Interviewer: The target is a bacterial YCII-related domain-containing protein: MAAVSGHPPDITKEIRMRCMAIIKASPESEAGILPSERQLTAMGAFNQELLNAGVLLGGEGLHPSARGLRLQLDAHGSRVTSGPFAATGELIAGFWLLQVNTLDDAVAWLKRMPNPDNAPIEIELRPVFEAEDFGTAFTAEARALEDALRQQLAH

The starting nanobody is: EVQLVESGGGVVQPGGSLRLSCAASGSSLSINGAAWYRQAPGKQRELVALITAAGERYSADSVKGRFTISRVNAKDTVYLQMNSLRPEDTALYYCYMFLKVSSDYGNYWGQGTLVTVSS

Predicted structure:
Amino acid sequence: MAAVSGHPPDITKEIRMRCMAIIKASPESEAGILPSERQLTAMGAFNQELLNAGVLLGGEGLHPSARGLRLQLDAHGSRVTSGPFAATGELIAGFWLLQVNTLDDAVAWLKRMPNPDNAPIEIELRPVFEAEDFGTAFTAEARALEDALRQQLAH
Amino acid sequence: EVQLVESGGGVVQPGGSLRLSCAASGSSLSINGAAWYRQAPGKQRELVALITAAGERYSADSVKGRFTISRVNAKDTVYLQMNSLRPEDTALYYCYMFLKVSSDYGNYWGQGTLVTVSS
């Protein structure tokens, strides 16, 4: 091996992306049925694995829509409606915010998610906007403010 | 204190029907989700049917088309209509409810009602 050559490793910078993985609600979650102790324990271990790999930026489970509200804002004011909401498959039961290289990488990670209860689970993966995705509408001043806010929230 | 009381179990021949009831006792409560589970001897408890707070219904593949869950909010009661019963439907049937009680939410289980399907 030529490891004794003394050259520093050639570091190639990879472009990473953020992805939101949205756990869709199920009939069970919208009926208030909790995950089993087995499912919760296995998911905790999976989340630790994601964190150790530098993939997990955040995530939470959400209560059923019966406990939620929708706020709608328009030119005439605001309106609040209480849950429950219909179209269960379009509702959200939880999410992860992931740091990955590609959506395919995120899919590969989430295929490893434990499912000891053998429940049908649907996860929708969406790339997160980065500043450069907005073009010139996102001014240097607005970008600087957003960068400062993100730095504060990371702490 | 909230209690769930199941009733309507019994012995029935194959092809017969039964209607299970599950009533929540207590004041200032509303049903925000309900389900029926069953457990046959020597087997794990399994979900049979559920109804969401929005009224969406789901049944397990093994009972689809034969069992129907329904809810009557005015009575704080959930039902399971069981038609075309088979010997493999023999089990202890449990009611589950996700209830709002005053301002708090909780998960509640009944004690079970026995259904026996035999000739």
């Amino acid at each position: 091996m030529a490891a004794v050559s003394g050259h520093p490793p050639d570091i190639t910078k990879e472009i990473r992306m953020r992805c939101m993985a949205i756990i869709k609600a199920s009939p069970e979650s919208e009926a208030g049925i909790l995950p089993s102790e087995r499912q919760l324990t296995a998911m905790g271990a999976f989340n630790q694995e994601l964190l150790n790999a530098g993939v997990l930026l955040g995530g939470e489970g959400l209560h059923p829509s019966a406990r939620g509200l929708r706020l709608q804002l328009d030119a005439h004011g605001s309106r609040v409606t209480s849950g429950p909401f219909a179209a269960t498959g379009e509702l959200i039961a939880g999410f992860w915010l992931l740091q990955v290289n590609t959506l395919d990488d995120a899919v590969a990670w989430l295929k490893r998610m434990p499912n000891p209860d053998n429940a049908p689970i649907e996860i929708e993966l969406r790339p997160v906007f980065e500043a450069e995705d907005f073009g010139t509408a996102f001014t240097a001043e607005a970008r600087a403010l957003e960068d400062a806010l993100r730095q504060q929230l990371a702490h | 204190e909230v209690q769930l009381v199941e009733s309507g179990g019994g012995v029935v021949q194959p092809g017969g029907s039964l209607r299970l009831s599950c009533a929540a006792s207590g004041s200032s409560l509303s049903i925000n989700g309900a389900a029926w589970y069953r457990q046959a001897p020597g087997k794990q408890r399994e979900l049979v049917a559920l109804i969401t707070a929005a009224g969406e219904r789901y049944s397990a593949d093994s009972v689809k088309g034969r069992f129907t869950i329904s809810r009557v909010n005015a009575k704080d009661t959930v039902y399971l209509q069981m038609n075309s019963l088979r010997p493999e439907d023999t089990a202890l049937y449990y009611c589950y409810m996700f209830l709002k009680v005053s301002s708090d939410y909780g998960n509640y289980w009944g004690q079970g009602t026995l259904v026996t399907v035999s000739s």

Designer: Nothing here is measured in a lab; the structures are computed, and each effect is judged from a model's assessment of the interface.

Interviewer: Numbering sequentially along each chain, what does the binder substitution L50→V do?

Designer: L50, in CDR2, rests against target P27 and E28. Valine is predicted to be tolerated, with no real change. It keeps P27 but loses E28, while binder E56 gains target A86 and A87. The E28 contact seems dispensable. The baseline keeps leucine.

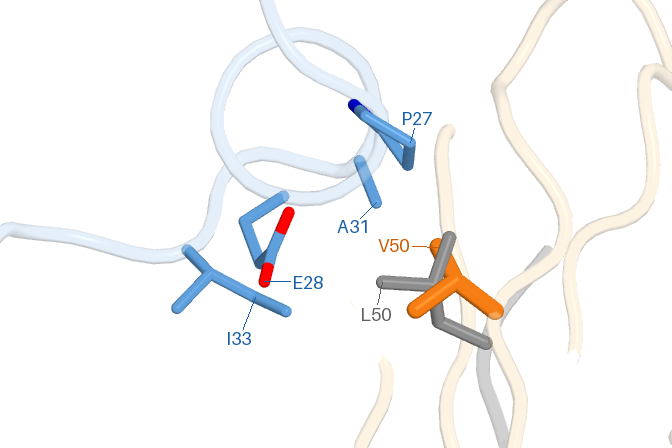
L50→V near target P27, E28, A31 and I33, with the old side chain gray, the new one orange and target residues blue. The close-ups each come from a single predicted structure, whose polar contacts are dashed; the discussion ignores those that don't recur across predictions.

Interviewer: What about F98→I, in CDR3?

Designer: F98 lies against target A31, G32 and P64. Predicted affinity falls sharply, and the model cannot place the binder reliably. A branched side chain probably cannot cover glycine and proline as the flat ring does.

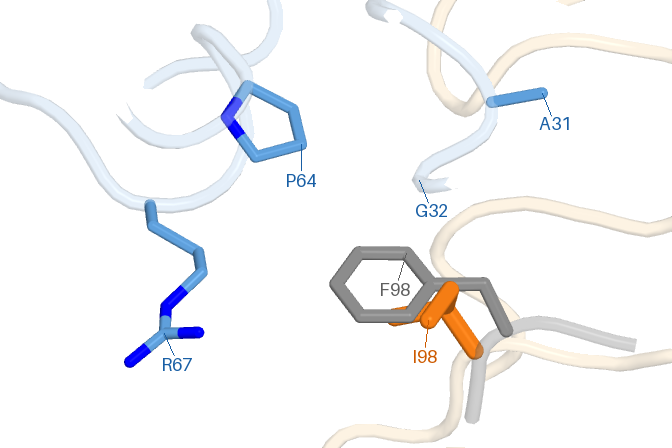
F98→I beside target A31, G32, P64 and R67.

Interviewer: And F98→Q?

Designer: Replacing that same ring with glutamine is strongly disfavored by the calculation. No dependable pose emerges, perhaps because a flexible amide suits this largely nonpolar patch poorly. Phenylalanine stays.

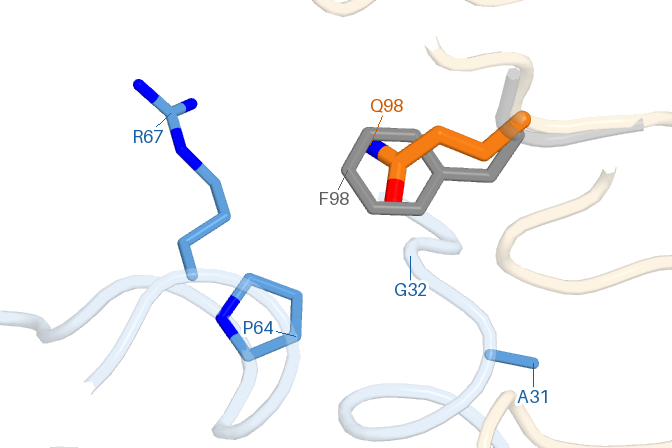
F98→Q, overlaid on the baseline pose, with target A31, G32, P64 and R67.

Interviewer: How does Y96→V fare, also in CDR3?

Designer: Y96 hydrogen-bonds to the backbone of target G32 and leans on I33. By the model, the variant is much less likely to bind, and its placement is uncertain. Valine is probably too short to reach that target loop, so Y96 is retained.

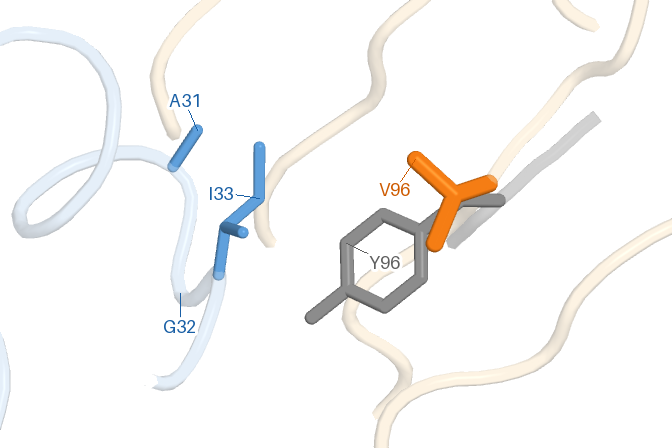
Y96→V near target A31, G32 and I33.

Interviewer: What happens with A53→M?

Designer: This CDR2 alanine meets target P84. Methionine is predicted to be damaging, leaving no trustworthy pose. There may be little room for a long side chain against the proline. The baseline is unchanged.

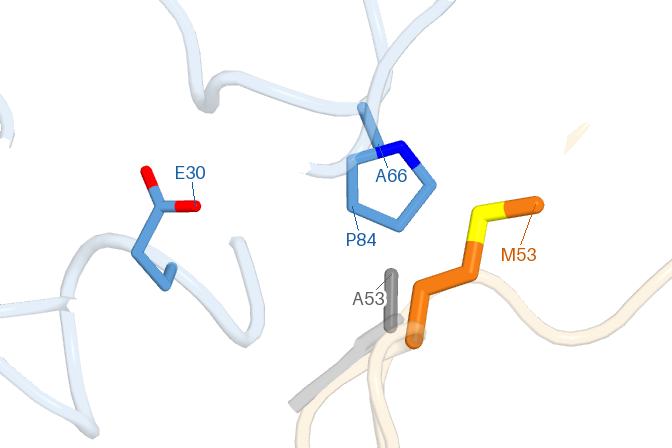
A53→M with target E30, A66 and P84.

Interviewer: What about Y58→E, Y96→F and G106→A together?

Designer: Y58, in CDR2, touches target P27, and Y96 has its G32 hydrogen bond and I33 contact. G106, in CDR3, has no consistent partner. Predicted affinity rises, and this variant becomes the baseline.

E58 still meets P27, F96 lies against G32 and I33, and A106 makes no lasting contact. Binder T52 gains target A31, while framework L47 loses target E28. The ring at 96 apparently serves without its hydroxyl, but no single substitution can take the credit.

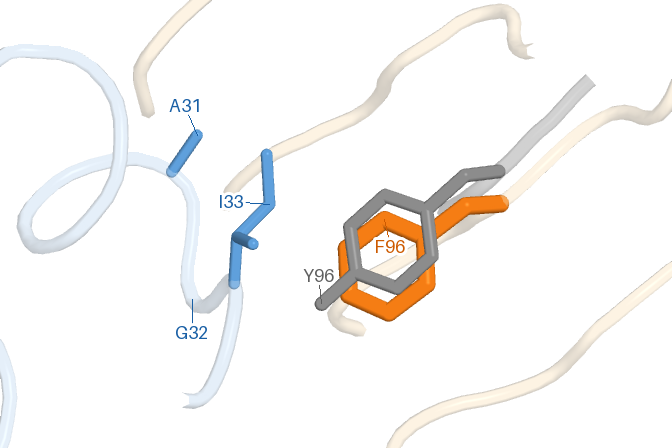
Y96→F beside target A31, G32 and I33.

Interviewer: From there, what do L50→I, F98→M and Y105→Q do?

Designer: In this baseline, L50 contacts target P27, E28 and I33, and F98 contacts A31, G32, P64 and R67. Y105, in CDR3, lies against target R67 and hydrogen-bonds to the A66 backbone. The calculation heavily disfavors the combination, which is dropped. Its pose is unreliable; losing both rings near R67 is a plausible cause, though the effects cannot be separated.

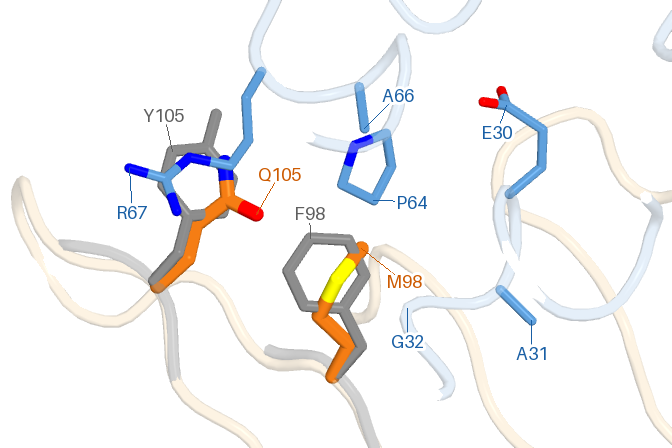
F98→M and Y105→Q, overlaid on the baseline pose, with target E30, A31, G32, P64, A66 and R67.

Interviewer: And Y105→I alone?

Designer: That removes the tyrosine touching target A66 and R67. Predicted affinity falls steeply, with no convincing placement. Isoleucine offers neither a flat face for arginine nor a hydroxyl, and either could matter. Y105 stays.

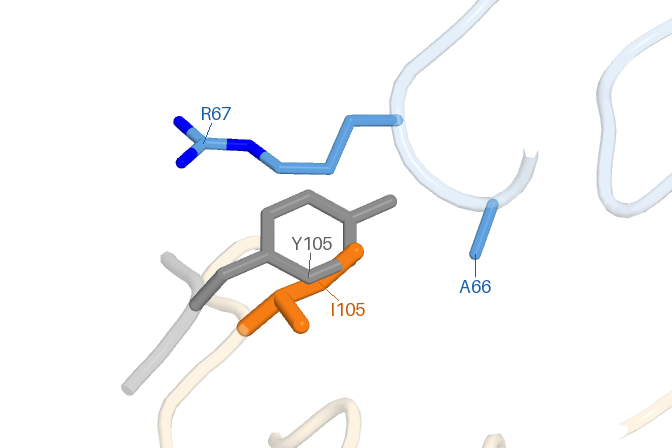
Y105→I next to target A66 and R67.

Interviewer: What does G33→F do in CDR1?

Designer: Binder G33 only grazes target A31. Phenylalanine there is predicted to be very damaging, and the model settles on no clear arrangement. The ring may crowd the interface or distort the binder's loop, so glycine remains.

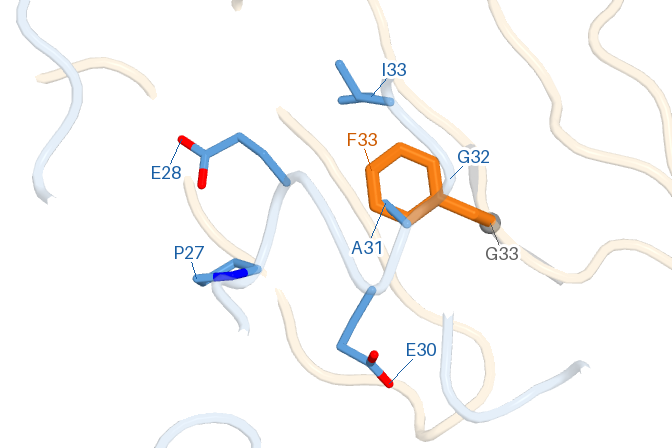
G33→F, overlaid on the baseline pose, with target P27, E28, E30, A31, G32 and I33.

Interviewer: How about I51→T, F98→W and Y105→F?

Designer: I51, in CDR2, just brushes target A31. F98 spans A31, G32, P64 and R67, and Y105 meets A66 and R67. The model finds this variant far less likely to bind and gives no reliable pose. Tryptophan might be too large, the Y105 hydroxyl might be missed, or threonine might unsettle CDR2. None is carried forward.

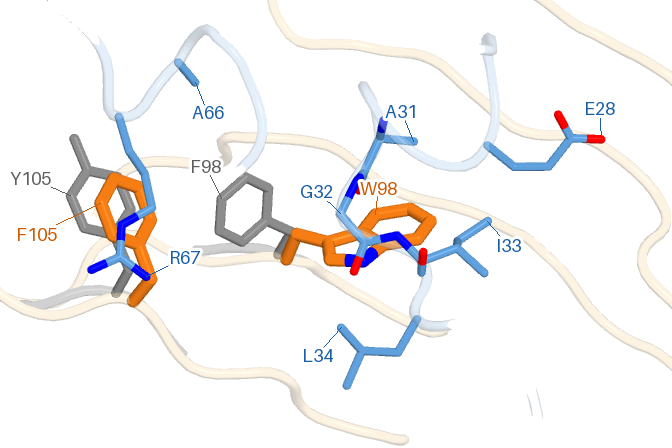
F98→W and Y105→F, overlaid on the baseline pose, with target E28, A31, G32, I33, L34, A66 and R67.

Interviewer: What about F98→Y?

Designer: This adds a hydroxyl to the ring touching target A31, G32, P64 and R67. It is favored by the calculation and joins the baseline. Y98 keeps A31, G32 and P64 and now hydrogen-bonds to R67.

Binder L47 regains target E28, while binder N32 loses target A66. The hydrogen bonds from Y105 to A66 and from N107 to target G32 also disappear. Keeping the ring's shape while giving arginine a polar partner seems to outweigh those losses.

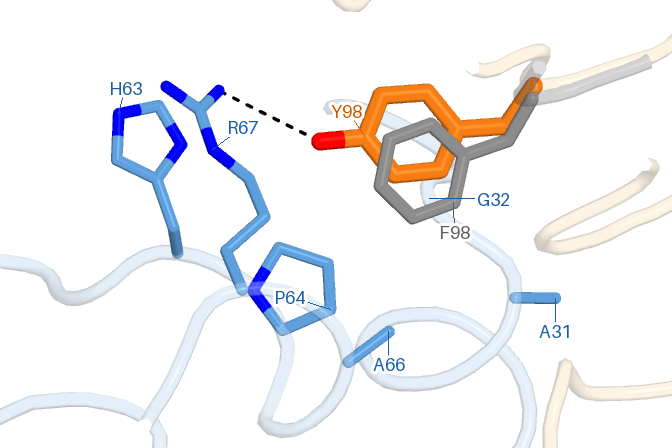
F98→Y among target A31, G32, H63, P64, A66 and R67.

Interviewer: And L50→W?

Designer: L50 currently touches target P27 and E28. With tryptophan, predicted affinity falls a long way, so leucine stays. Yet W50 keeps both partners and adds target I33, which binder A35 and L47 now reach too. The contacts do not explain the drop, though the bulky ring may strain the fit.

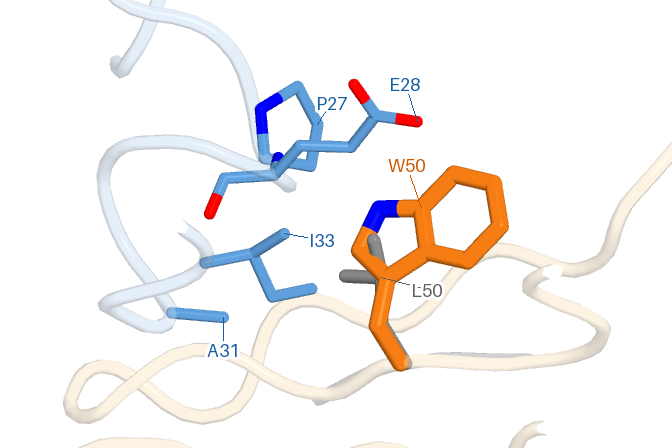
L50→W near target P27, E28, A31 and I33.

Interviewer: What does N107→R do?

Designer: N107, in CDR3, now makes only glancing contact with target G32 and L34. Arginine is predicted to be advantageous and enters the baseline. It hydrogen-bonds to the G32 backbone and lies along L34, although Y98 loses target A31. Its length probably restores contacts that asparagine made in the starting design.

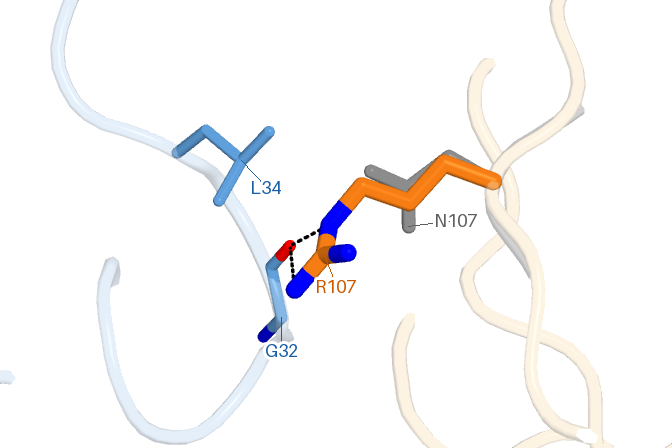
N107→R beside target G32 and L34.

Interviewer: What about L50→V, F96→L and R107→W?

Designer: L50 meets target P27, E28 and I33, F96 covers G32 and I33, and R107 holds G32 and L34. Together the substitutions are strongly disfavored by the calculation, with no credible pose, and are discarded. Since valine at 50 is tolerated in the starting design, the likelier causes are losing the ring at 96 or the arginine at 107.

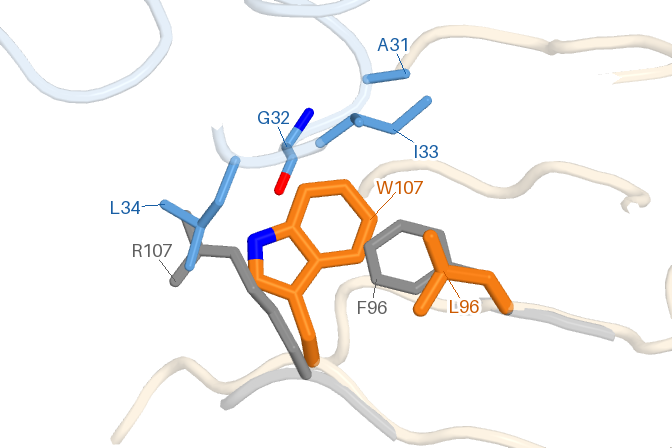
R107→W and F96→L, overlaid on the baseline pose, with target A31, G32, I33 and L34.

Interviewer: And I51→Y, Y98→S and R107→F?

Designer: I51 skims target A31. Y98 rests on G32 and P64 and hydrogen-bonds to R67, while R107 engages G32 and L34. By the model, binding becomes far less likely, and the placement is doubtful. Serine lacks the ring and phenylalanine cannot replace arginine's hydrogen bond, but the added bulk at 51 could also contribute. The baseline stands.

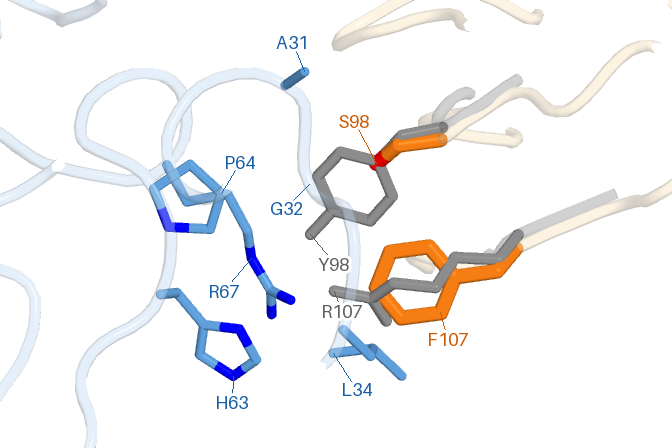
Y98→S and R107→F with target A31, G32, L34, H63, P64 and R67.

Interviewer: Which design is best overall?

Designer: The one carrying Y58→E, Y96→F, F98→Y, G106→A and N107→R. Its modelled interface is confident, and its predicted affinity is far above the start's.

Its sequence is: EVQLVESGGGVVQPGGSLRLSCAASGSSLSINGAAWYRQAPGKQRELVALITAAGERESADSVKGRFTISRVNAKDTVYLQMNSLRPEDTALYYCFMYLKVSSDYARYWGQGTLVTVSS

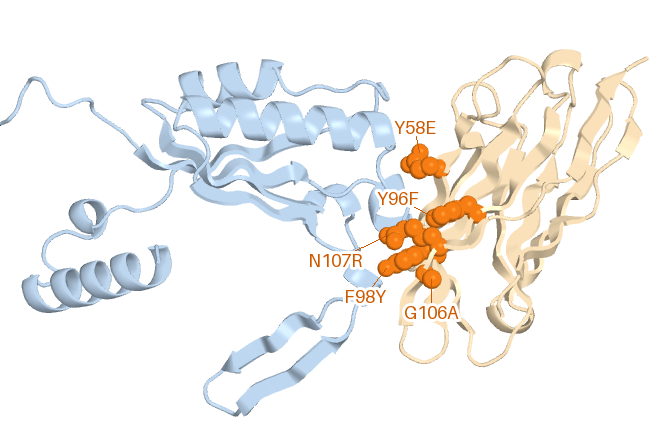
The final complex, with the target pale blue, the binder pale orange and side chains that differ from the start as orange spheres.

Interviewer: What does this target want from a binder?

Designer: In CDR3, the predictions favor six-membered aromatic rings: phenylalanine at 96 over target G32 and I33, tyrosine at 98 over G32 and P64 with a hydrogen bond to R67, and tyrosine at 105 against R67. At 107 they favor arginine, a long hydrogen-bond donor that reaches the G32 backbone and L34.

In CDR2, they favor a modest aliphatic side chain at 50, leucine or valine, against target P27, and a small one at 53 against P84. Binder T52 and E58 also meet P27, A54 meets P84, and E56 hydrogen-bonds to target T88, though none of these is varied alone.

The predictions argue against replacing the CDR3 rings with aliphatic or nonaromatic polar side chains, and against adding bulk at binder positions 33, 50 or 53, even where it brings extra contacts.